Interviewer: The target's only cysteine sits on a helix rich in acidic residues, and a binder has to settle against it. The target is RimP, a ribosome maturation factor from a Tissierellia bacterium, which helps assemble the small ribosomal subunit.
Target sequence: MSKRSVVELVTDILQPFLDKQGLELYDIEFIKEDGERYLRVYVDKEPAIGLDDCEKVSKFLSDELDRQDPIKEKYYLEVSSPGAERLLRKPSDYQKYQGHKVEVQLMRPLEGLNRYTGKLISKDDASLKLELRPKKYITIPVELIDYVKNILEI
The binder is a nanobody, numbered straight along its chain rather than by an antibody scheme.
Starting binder: QVQLVESGGGLVQAGGSLRLSCAASGSISRIGDMGWYRQAPGKERELVAAIYRDGSTKYADSVKGRFTISRDNAKNTVYLQMNSLKPEDTAVYYCNFRGSYRRGDVIISINYWGKGTPVTVSS
What does the site look like?

Designer: The cysteine is Cys54, on a helix with Asp52, Asp53, Glu55, Ser58, Lys59, Ser62, Asp63 and Asp66. Beside it runs a strand, Tyr76 to Ser80, whose edge can pair with another backbone. The binder's long third loop, CDR3, covers both. The complexes and every change in binding described here are a computer model's predictions; nobody has measured them.

Interviewer: Start near the end of CDR3, with p.Arg103Lys + p.Tyr112Trp. What do the old residues do?

Designer: Arg103 forms a salt bridge with the target's Asp63, close to Lys59. The Tyr112 side chain hydrogen-bonds to the backbone of Ile49 and lies against Ile49, Gly50, Leu51 and Ser81. The mutant is a far poorer predicted binder, so the working design stays as it is. The model finds no placement it trusts, so new contacts can't be read. Tryptophan keeps the aromatic character but is larger and lacks tyrosine's hydroxyl, which may be part of the problem.

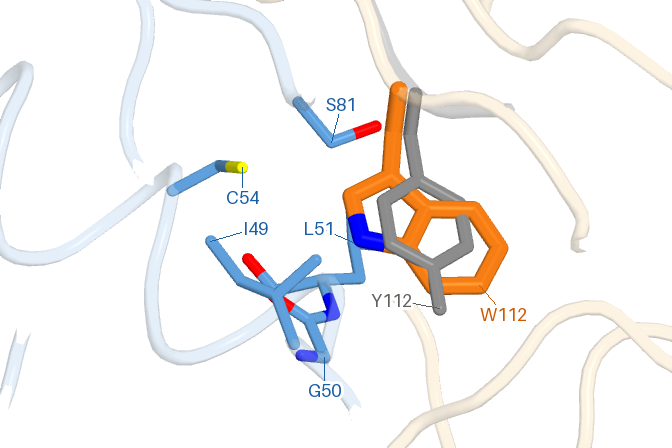
Binder swap p.Tyr112Trp near target residues Ile49, Gly50, Leu51, Cys54 and Ser81, with the old side chain in gray, the new one in orange and the target in blue. Only one of the repeated predictions is pictured each time, with dashes for its possible hydrogen bonds; a bond that most other predictions lack is treated as absent in the text.

Interviewer: What about p.Val106Gln + p.Tyr112Thr, again on the starting binder?

Designer: Val106 rests on the target's Tyr75, and Tyr112 has the contacts just described. Predicted affinity decreases, and the swaps are dropped. Gln106 only grazes Ser62, Tyr75 and Leu77, while Thr112 keeps Leu51 alone. Ile107 also loses its backbone pairing with Leu77, despite new contacts from Tyr101 to Ser58 and from Lys115 to Ala48. Threonine is probably too small to replace the tyrosine's broad surface.

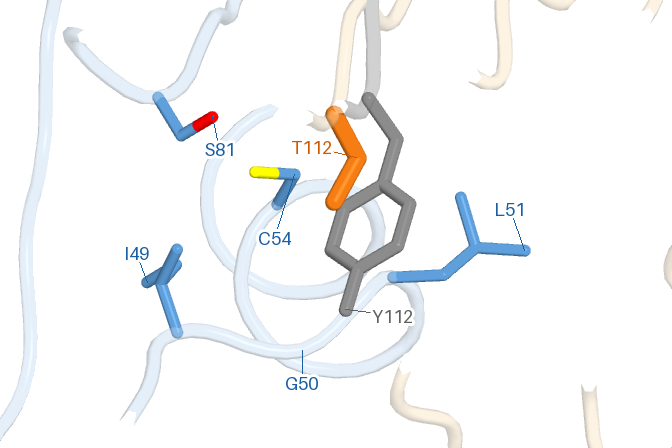
Binder swap p.Tyr112Thr beside target residues Ile49, Gly50, Leu51, Cys54 and Ser81.

Interviewer: Next comes p.Ile110Thr + p.Tyr112Ser. What does Ile110 touch?

Designer: It sits in CDR3 against the target's Cys54 and Glu55, a short way from Tyr112. With both swaps, predicted affinity is much lower, and the working design is unchanged. No reliable placement emerges. Both new side chains are smaller, and threonine is more polar than isoleucine, so lost hydrophobic surface is a plausible cause.

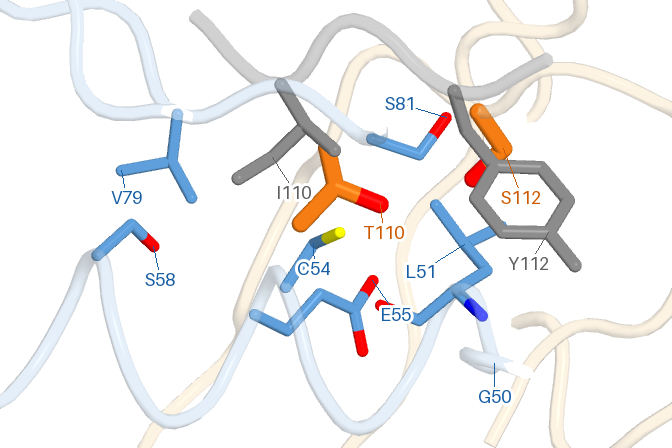
Binder swaps p.Ile110Thr and p.Tyr112Ser, laid onto the earlier design's pose, near target residues Gly50, Leu51, Cys54, Glu55, Ser58, Val79 and Ser81.

Interviewer: Now p.Ile28Tyr + p.Arg103Gln, which reaches into the first loop, CDR1.

Designer: Ile28 touches the target's Leu51, and Arg103 holds its salt bridge to Asp63. This mutant is a poorer predicted binder and isn't carried forward. The whole binder shifts, and neither new residue keeps a steady contact. Glutamine is neutral, so it can't restore the charge pairing with Asp63; that may contribute.

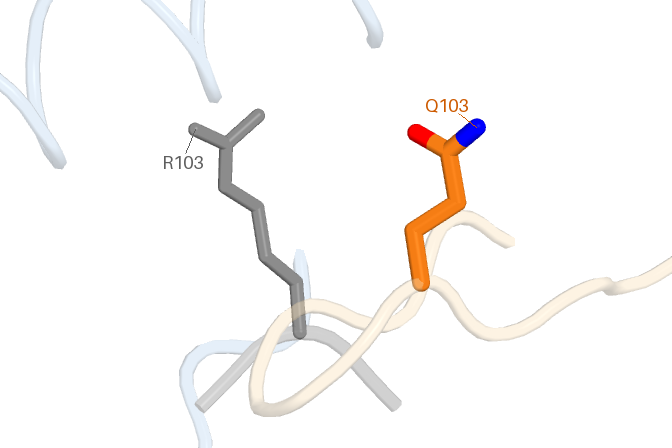
Binder swap p.Arg103Gln, with the old binder laid onto the new pose and no target residue close enough to be drawn.

Interviewer: And p.Ser29Tyr + p.Ile110His?

Designer: Ser29, also in CDR1, hydrogen-bonds to the target's Glu55; Ile110 lies against Cys54 and Glu55. The result is a far poorer predicted binder, leaving the working design in place. Again the model commits to no pose. Histidine is more polar than isoleucine, which may suit the spot by Cys54 badly, but the two swaps can't be separated.

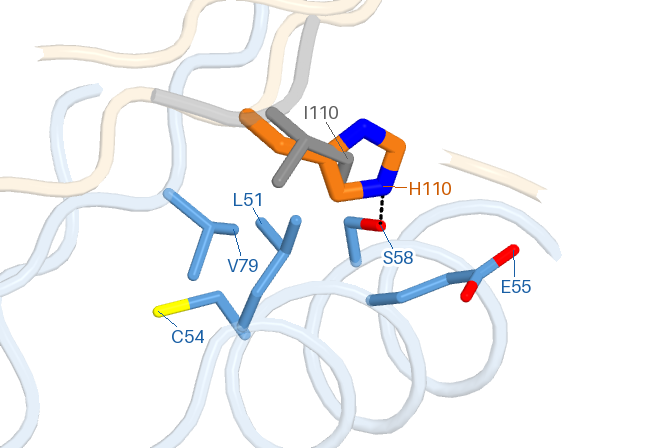
Binder swap p.Ile110His near target residues Leu51, Cys54, Glu55, Ser58 and Val79.

Interviewer: Suppose the same stretch gets larger side chains, p.Ser109Met + p.Ile110Tyr.

Designer: Ser109 pairs through its backbone with the target strand at Leu77 and Val79, next to Ile110 on the helix. Predicted affinity drops sharply, and both swaps are set aside. With no dependable pose, the contacts offer no explanation. Crowding from the added bulk is one possibility.

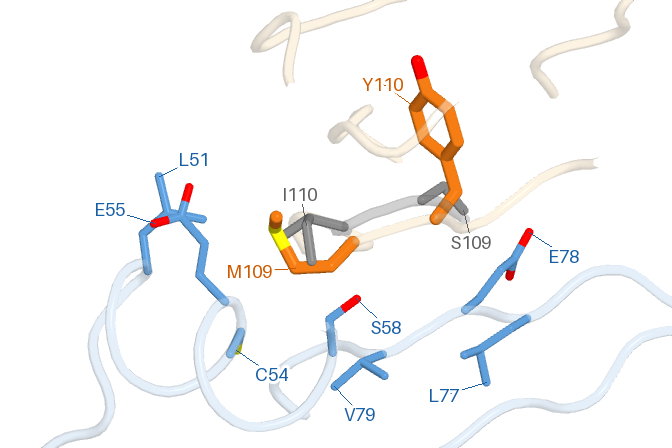
Binder swaps p.Ser109Met and p.Ile110Tyr near target residues Leu51, Cys54, Glu55, Ser58, Leu77, Glu78 and Val79.

Interviewer: What happens with p.Ser29Lys + p.Ile108Leu?

Designer: Ser29 has its hydrogen bond to Glu55, and Ile108 covers the target's Ser62 and Leu77. The mutant is predicted to bind far more weakly, so the working design stands. Leu108 keeps both contacts and Gln39 gains a hydrogen bond to Glu85, but Lys29 finds no steady partner. Losing the Glu55 bond hardly accounts for so large a drop, and the contacts don't show what else is wrong.

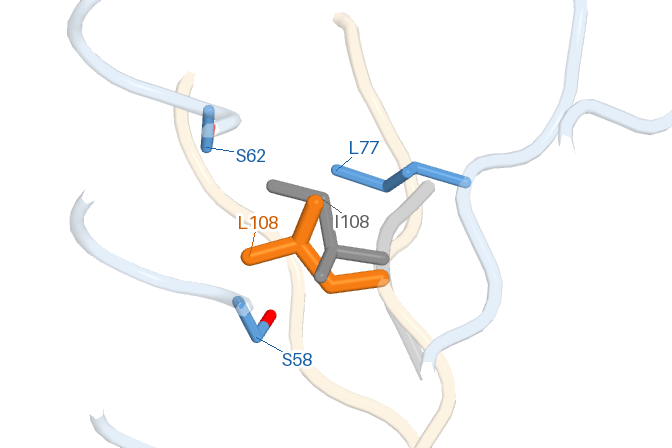
Binder swap p.Ile108Leu beside target residues Ser58, Ser62 and Leu77.

Interviewer: Then p.Phe97Met + p.Asn111Ile, at opposite ends of CDR3.

Designer: Phe97 presses on the target's Leu51. Asn111 lies on Glu78 and Ser80, and its backbone bonds with Val79, Ser80 and Ser81. The pair makes a poorer predicted binder and goes no further. Ile111 retains all those contacts, but Met97 loses Leu51. New links from Arg30 to Glu55 and Tyr101 to Ser58 don't compensate. The missing aromatic contact is the visible cost, though not proof that Met97 alone is to blame.

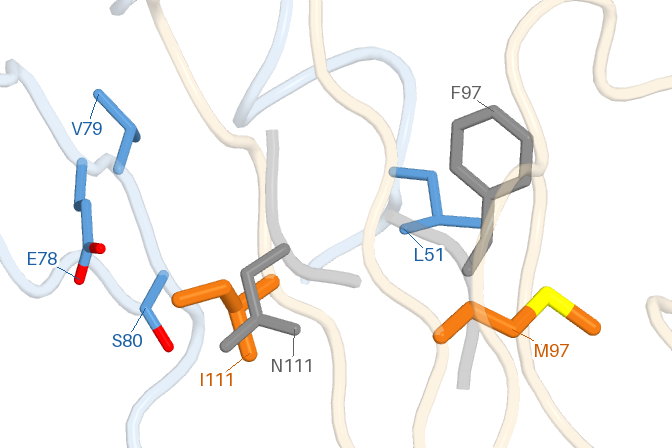
Binder swaps p.Asn111Ile and p.Phe97Met near target residues Leu51, Glu78, Val79 and Ser80.

Interviewer: How about p.Ser29Tyr + p.Arg98Lys?

Designer: Ser29 bonds to Glu55, and Arg98 forms a salt bridge with the target's Glu78. Predicted affinity is essentially unchanged, so the working design isn't replaced. Tyr29 makes no lasting contact, but Lys98 keeps the salt bridge, as its matching charge would suggest. Gln39 also gains a bond to Glu85, and Tyr101 one to Ser58.

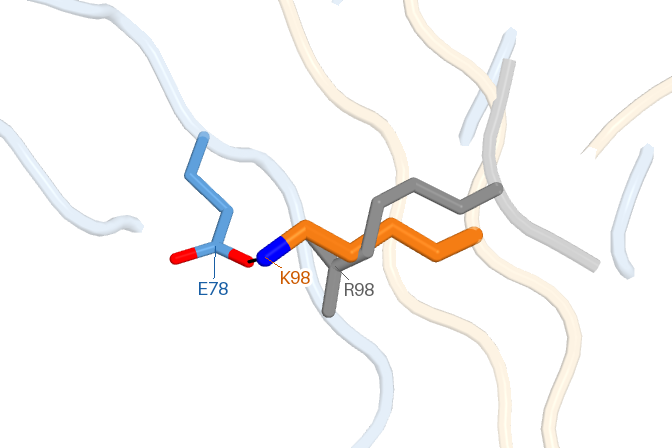
Binder swap p.Arg98Lys facing the target's Glu78.

Interviewer: Next is p.Asp105Ala + p.Ile108Val.

Designer: Asp105 comes only loosely near the target's Lys74, and Ile108 covers Ser62 and Leu77. This is a better predicted binder, and it becomes the working design. Ala105 touches nothing steadily, and Val108 keeps only Leu77. Tyr101 now hydrogen-bonds to Ser58, which may help, but the contacts don't fully explain the gain or say which swap matters.

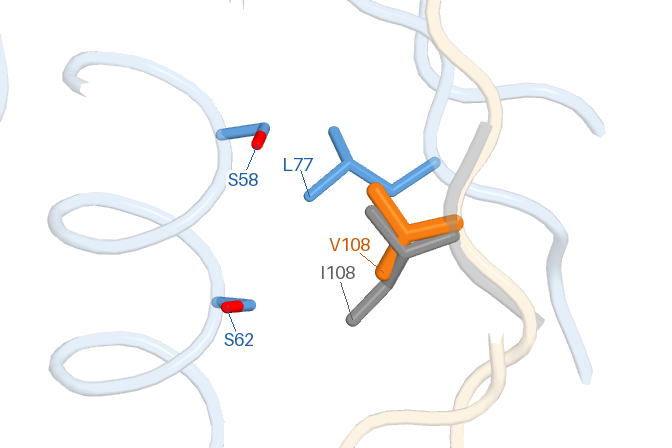
Binder swap p.Ile108Val near target residues Ser58, Ser62 and Leu77.

Interviewer: On that new background, try p.Ile107Thr + p.Asn111Gly.

Designer: Ile107 lies on Tyr76 and pairs with Leu77 through its backbone. Asn111 now also hydrogen-bonds to Glu78 and Ser80, besides its backbone bonds. Predicted affinity is far lower, and the swaps are rejected. Thr107 keeps its contacts, but Gly111 loses the pairing with Ser81 and its hold on Glu78. The pose shifts, and Gln39 and Gly42 lose contacts at Leu152 and Glu85. Glycine has no side chain to offer here, a likely handicap.

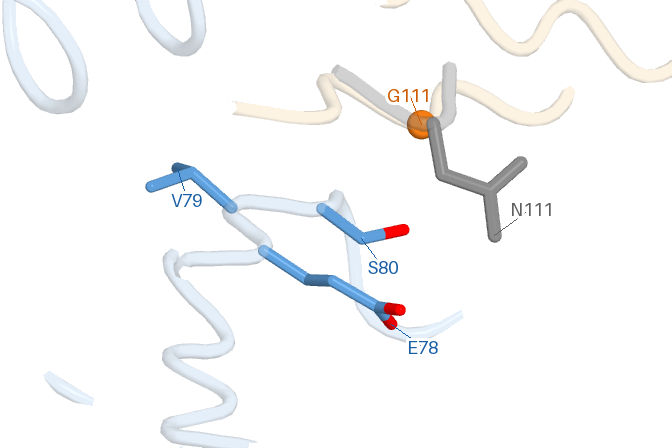
Binder swap p.Asn111Gly beside target residues Glu78, Val79 and Ser80.

Interviewer: And p.Arg98Gly + p.Tyr101Lys?

Designer: Arg98 has its salt bridge to Glu78, and Tyr101 its hydrogen bond to Ser58. The mutant is a much poorer predicted binder, so the previous working design remains. It adopts a different pose, in which Lys101 forms a salt bridge with Glu55 and Gly98 contacts nothing steadily. One new charge pair apparently doesn't offset losing the arginine's charge and the tyrosine's bond.

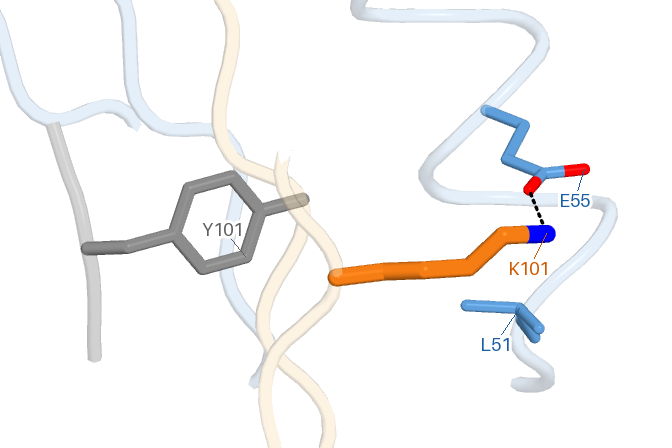
Binder swap p.Tyr101Lys, with the old binder laid onto the new pose, near target residues Leu51 and Glu55.

Interviewer: Return to the middle of CDR3 with p.Ser109Gln + p.Ile110Asn.

Designer: Ser109 still pairs with Leu77 and Val79, while Ile110 now rests on Glu55 and Ser58. Predicted affinity falls, and neither swap is kept. Gln109 keeps the pairing and adds Tyr76 and Glu78; Asn110 touches Glu55 and bonds to Ser58. However, Val2 loses Asp52 and Tyr101 loses Ser58. Replacing hydrophobic isoleucine with polar asparagine may add to the cost.

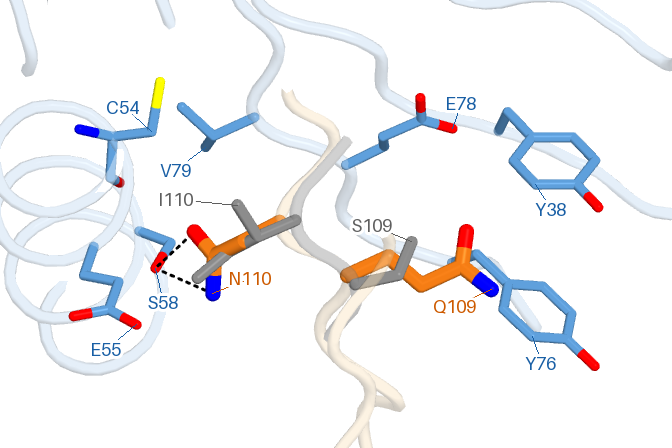
Binder swaps p.Ser109Gln and p.Ile110Asn near target residues Tyr38, Cys54, Glu55, Ser58, Tyr76, Glu78 and Val79.

Interviewer: What if position 109 carries a charge, in p.Ser29His + p.Ser109Arg?

Designer: Ser29 bonds to Glu55, and Ser109 contributes its backbone pairing. The mutant comes out level with the working design, which therefore stays. His29 has no steady contact. Arg109 keeps the pairing and reaches Tyr76 and Glu78, but Arg98 loses its salt bridge to Glu78. One positive residue may simply be standing in for another. Ile110 also regains Cys54, while Val2 loses Asp52.

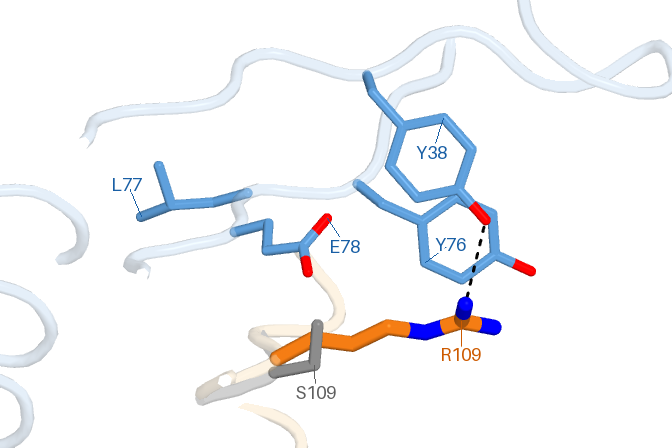
Binder swap p.Ser109Arg near target residues Tyr38, Tyr76, Leu77 and Glu78.

Interviewer: Now two modest changes, p.Ser109Thr + p.Asn111Ser.

Designer: Ser109 supplies its backbone pairing, and Asn111 combines backbone bonds with side-chain contacts to Glu78 and Ser80. Predicted affinity increases, and this mutant becomes the working design. Thr109 and Ser111 preserve the backbone bonds, though Ser111 gives up Glu78. Arg103 gains a salt bridge to Asp66, and Trp113 touches Gly83, while Gln39 and Gly42 lose contacts at Leu152 and Glu85. The extra charge pairing may help, but the swaps' separate effects are unknown.

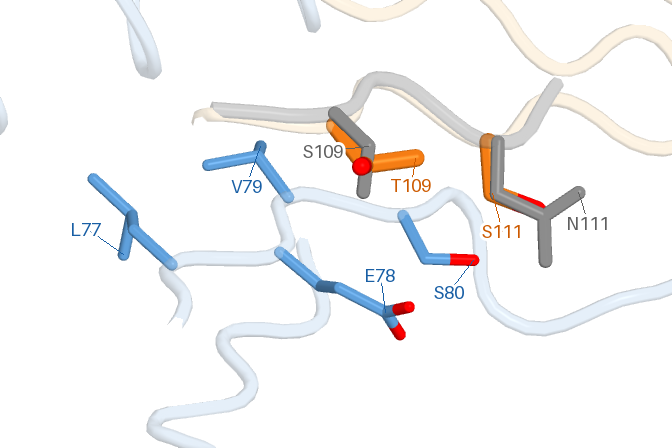
Binder swaps p.Asn111Ser and p.Ser109Thr beside target residues Leu77, Glu78, Val79 and Ser80.

Interviewer: From there, p.Gly99Tyr + p.Ile110Val?

Designer: Gly99 makes no steady contact, and Ile110 rests on Glu55 and Ser58. The new mutant is a better predicted binder and takes over as the working design. Tyr99 touches and hydrogen-bonds to Glu55, while Val110 sits on Cys54. Gln39 regains Glu85 and Leu152, though Ser111 loses its backbone bond to Ser80 and Trp113 its touch on Gly83. Tyrosine adds surface and a polar group where glycine has no side chain, a plausible source of the gain.

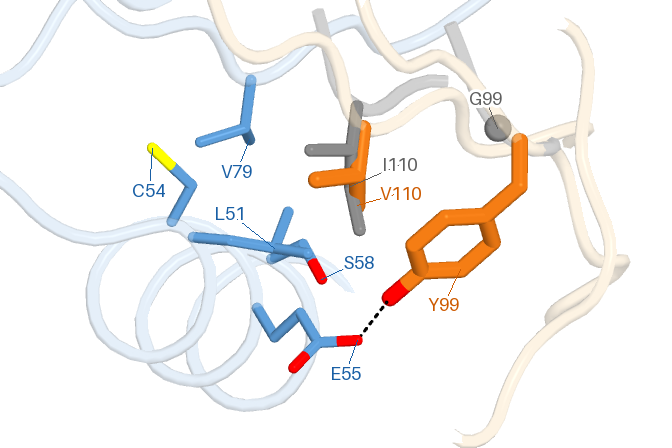
Binder swaps p.Ile110Val and p.Gly99Tyr near target residues Leu51, Cys54, Glu55, Ser58 and Val79.

Interviewer: And p.Tyr101His + p.Ser111Tyr?

Designer: Tyr101 hydrogen-bonds to Ser58, including its backbone. Ser111 pairs with Val79 and Ser81 and touches Ser80. Together the swaps give a poorer predicted binder, and the working design holds. Tyr111 keeps the pairing and adds Glu78, but His101 is only marginally near Ser58, and Gln39 loses Glu85 and Leu152. The lost Tyr101 bonds are a likely factor.

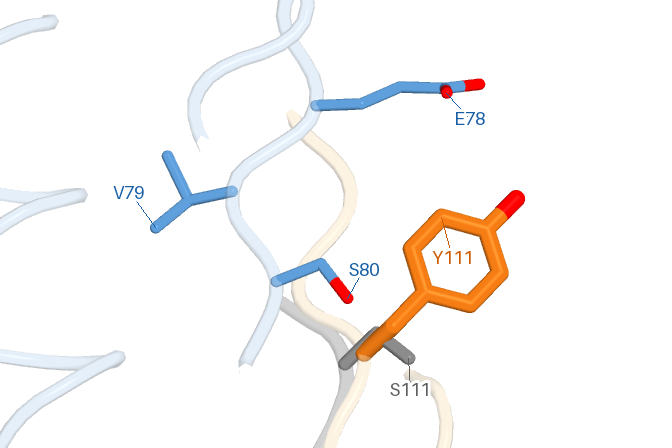
Binder swap p.Ser111Tyr beside target residues Glu78, Val79 and Ser80.

Interviewer: So which design finishes on top?

Designer: The one carrying p.Gly99Tyr + p.Asp105Ala + p.Ile108Val + p.Ser109Thr + p.Ile110Val + p.Asn111Ser. It is a far better predicted binder than the start.
Final binder: QVQLVESGGGLVQAGGSLRLSCAASGSISRIGDMGWYRQAPGKERELVAAIYRDGSTKYADSVKGRFTISRDNAKNTVYLQMNSLKPEDTAVYYCNFRYSYRRGAVIVTVSYWGKGTPVTVSS

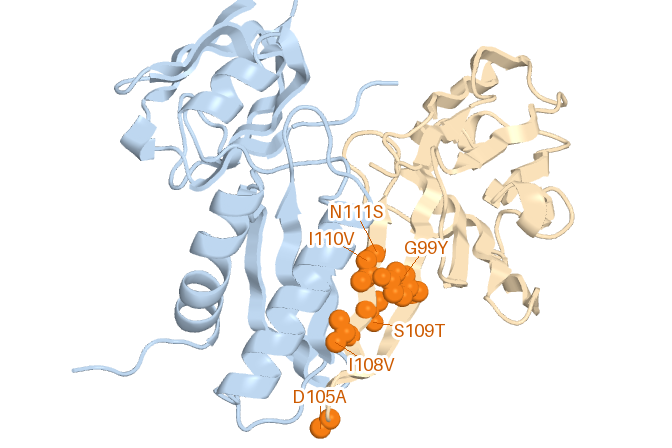
The whole final complex, with the target in pale blue, the binder in pale orange and the side chains that differ from the start as orange spheres.

Interviewer: What does this target want from a binder?

Designer: The predictions favor a CDR3 that pairs its backbone with the strand from Leu77 to Ser81 while its side chains grip the helix. Position 112 wants tyrosine: tryptophan, threonine and serine all appear in poorer mutants. Position 110, by Cys54, favors a compact hydrophobic residue such as valine; threonine, histidine, tyrosine and asparagine all accompany losses. Arginine suits 103, facing Asp63 and Asp66, and a positive charge at 98 can meet Glu78. Tyrosines at 99 and 101 serve Glu55 and Ser58, and Phe97 covers Leu51.

At 109 and 111, threonine and serine keep the pairing in the best design. Position 29 looks more tolerant, since tyrosine and histidine each appear in a mutant that holds level. What the predictions advise against is shrinking Tyr112, putting polar groups beside Cys54, or removing the charge at 103. These swaps were all tested in pairs, so each lesson is a strong hint at most, not an isolated effect.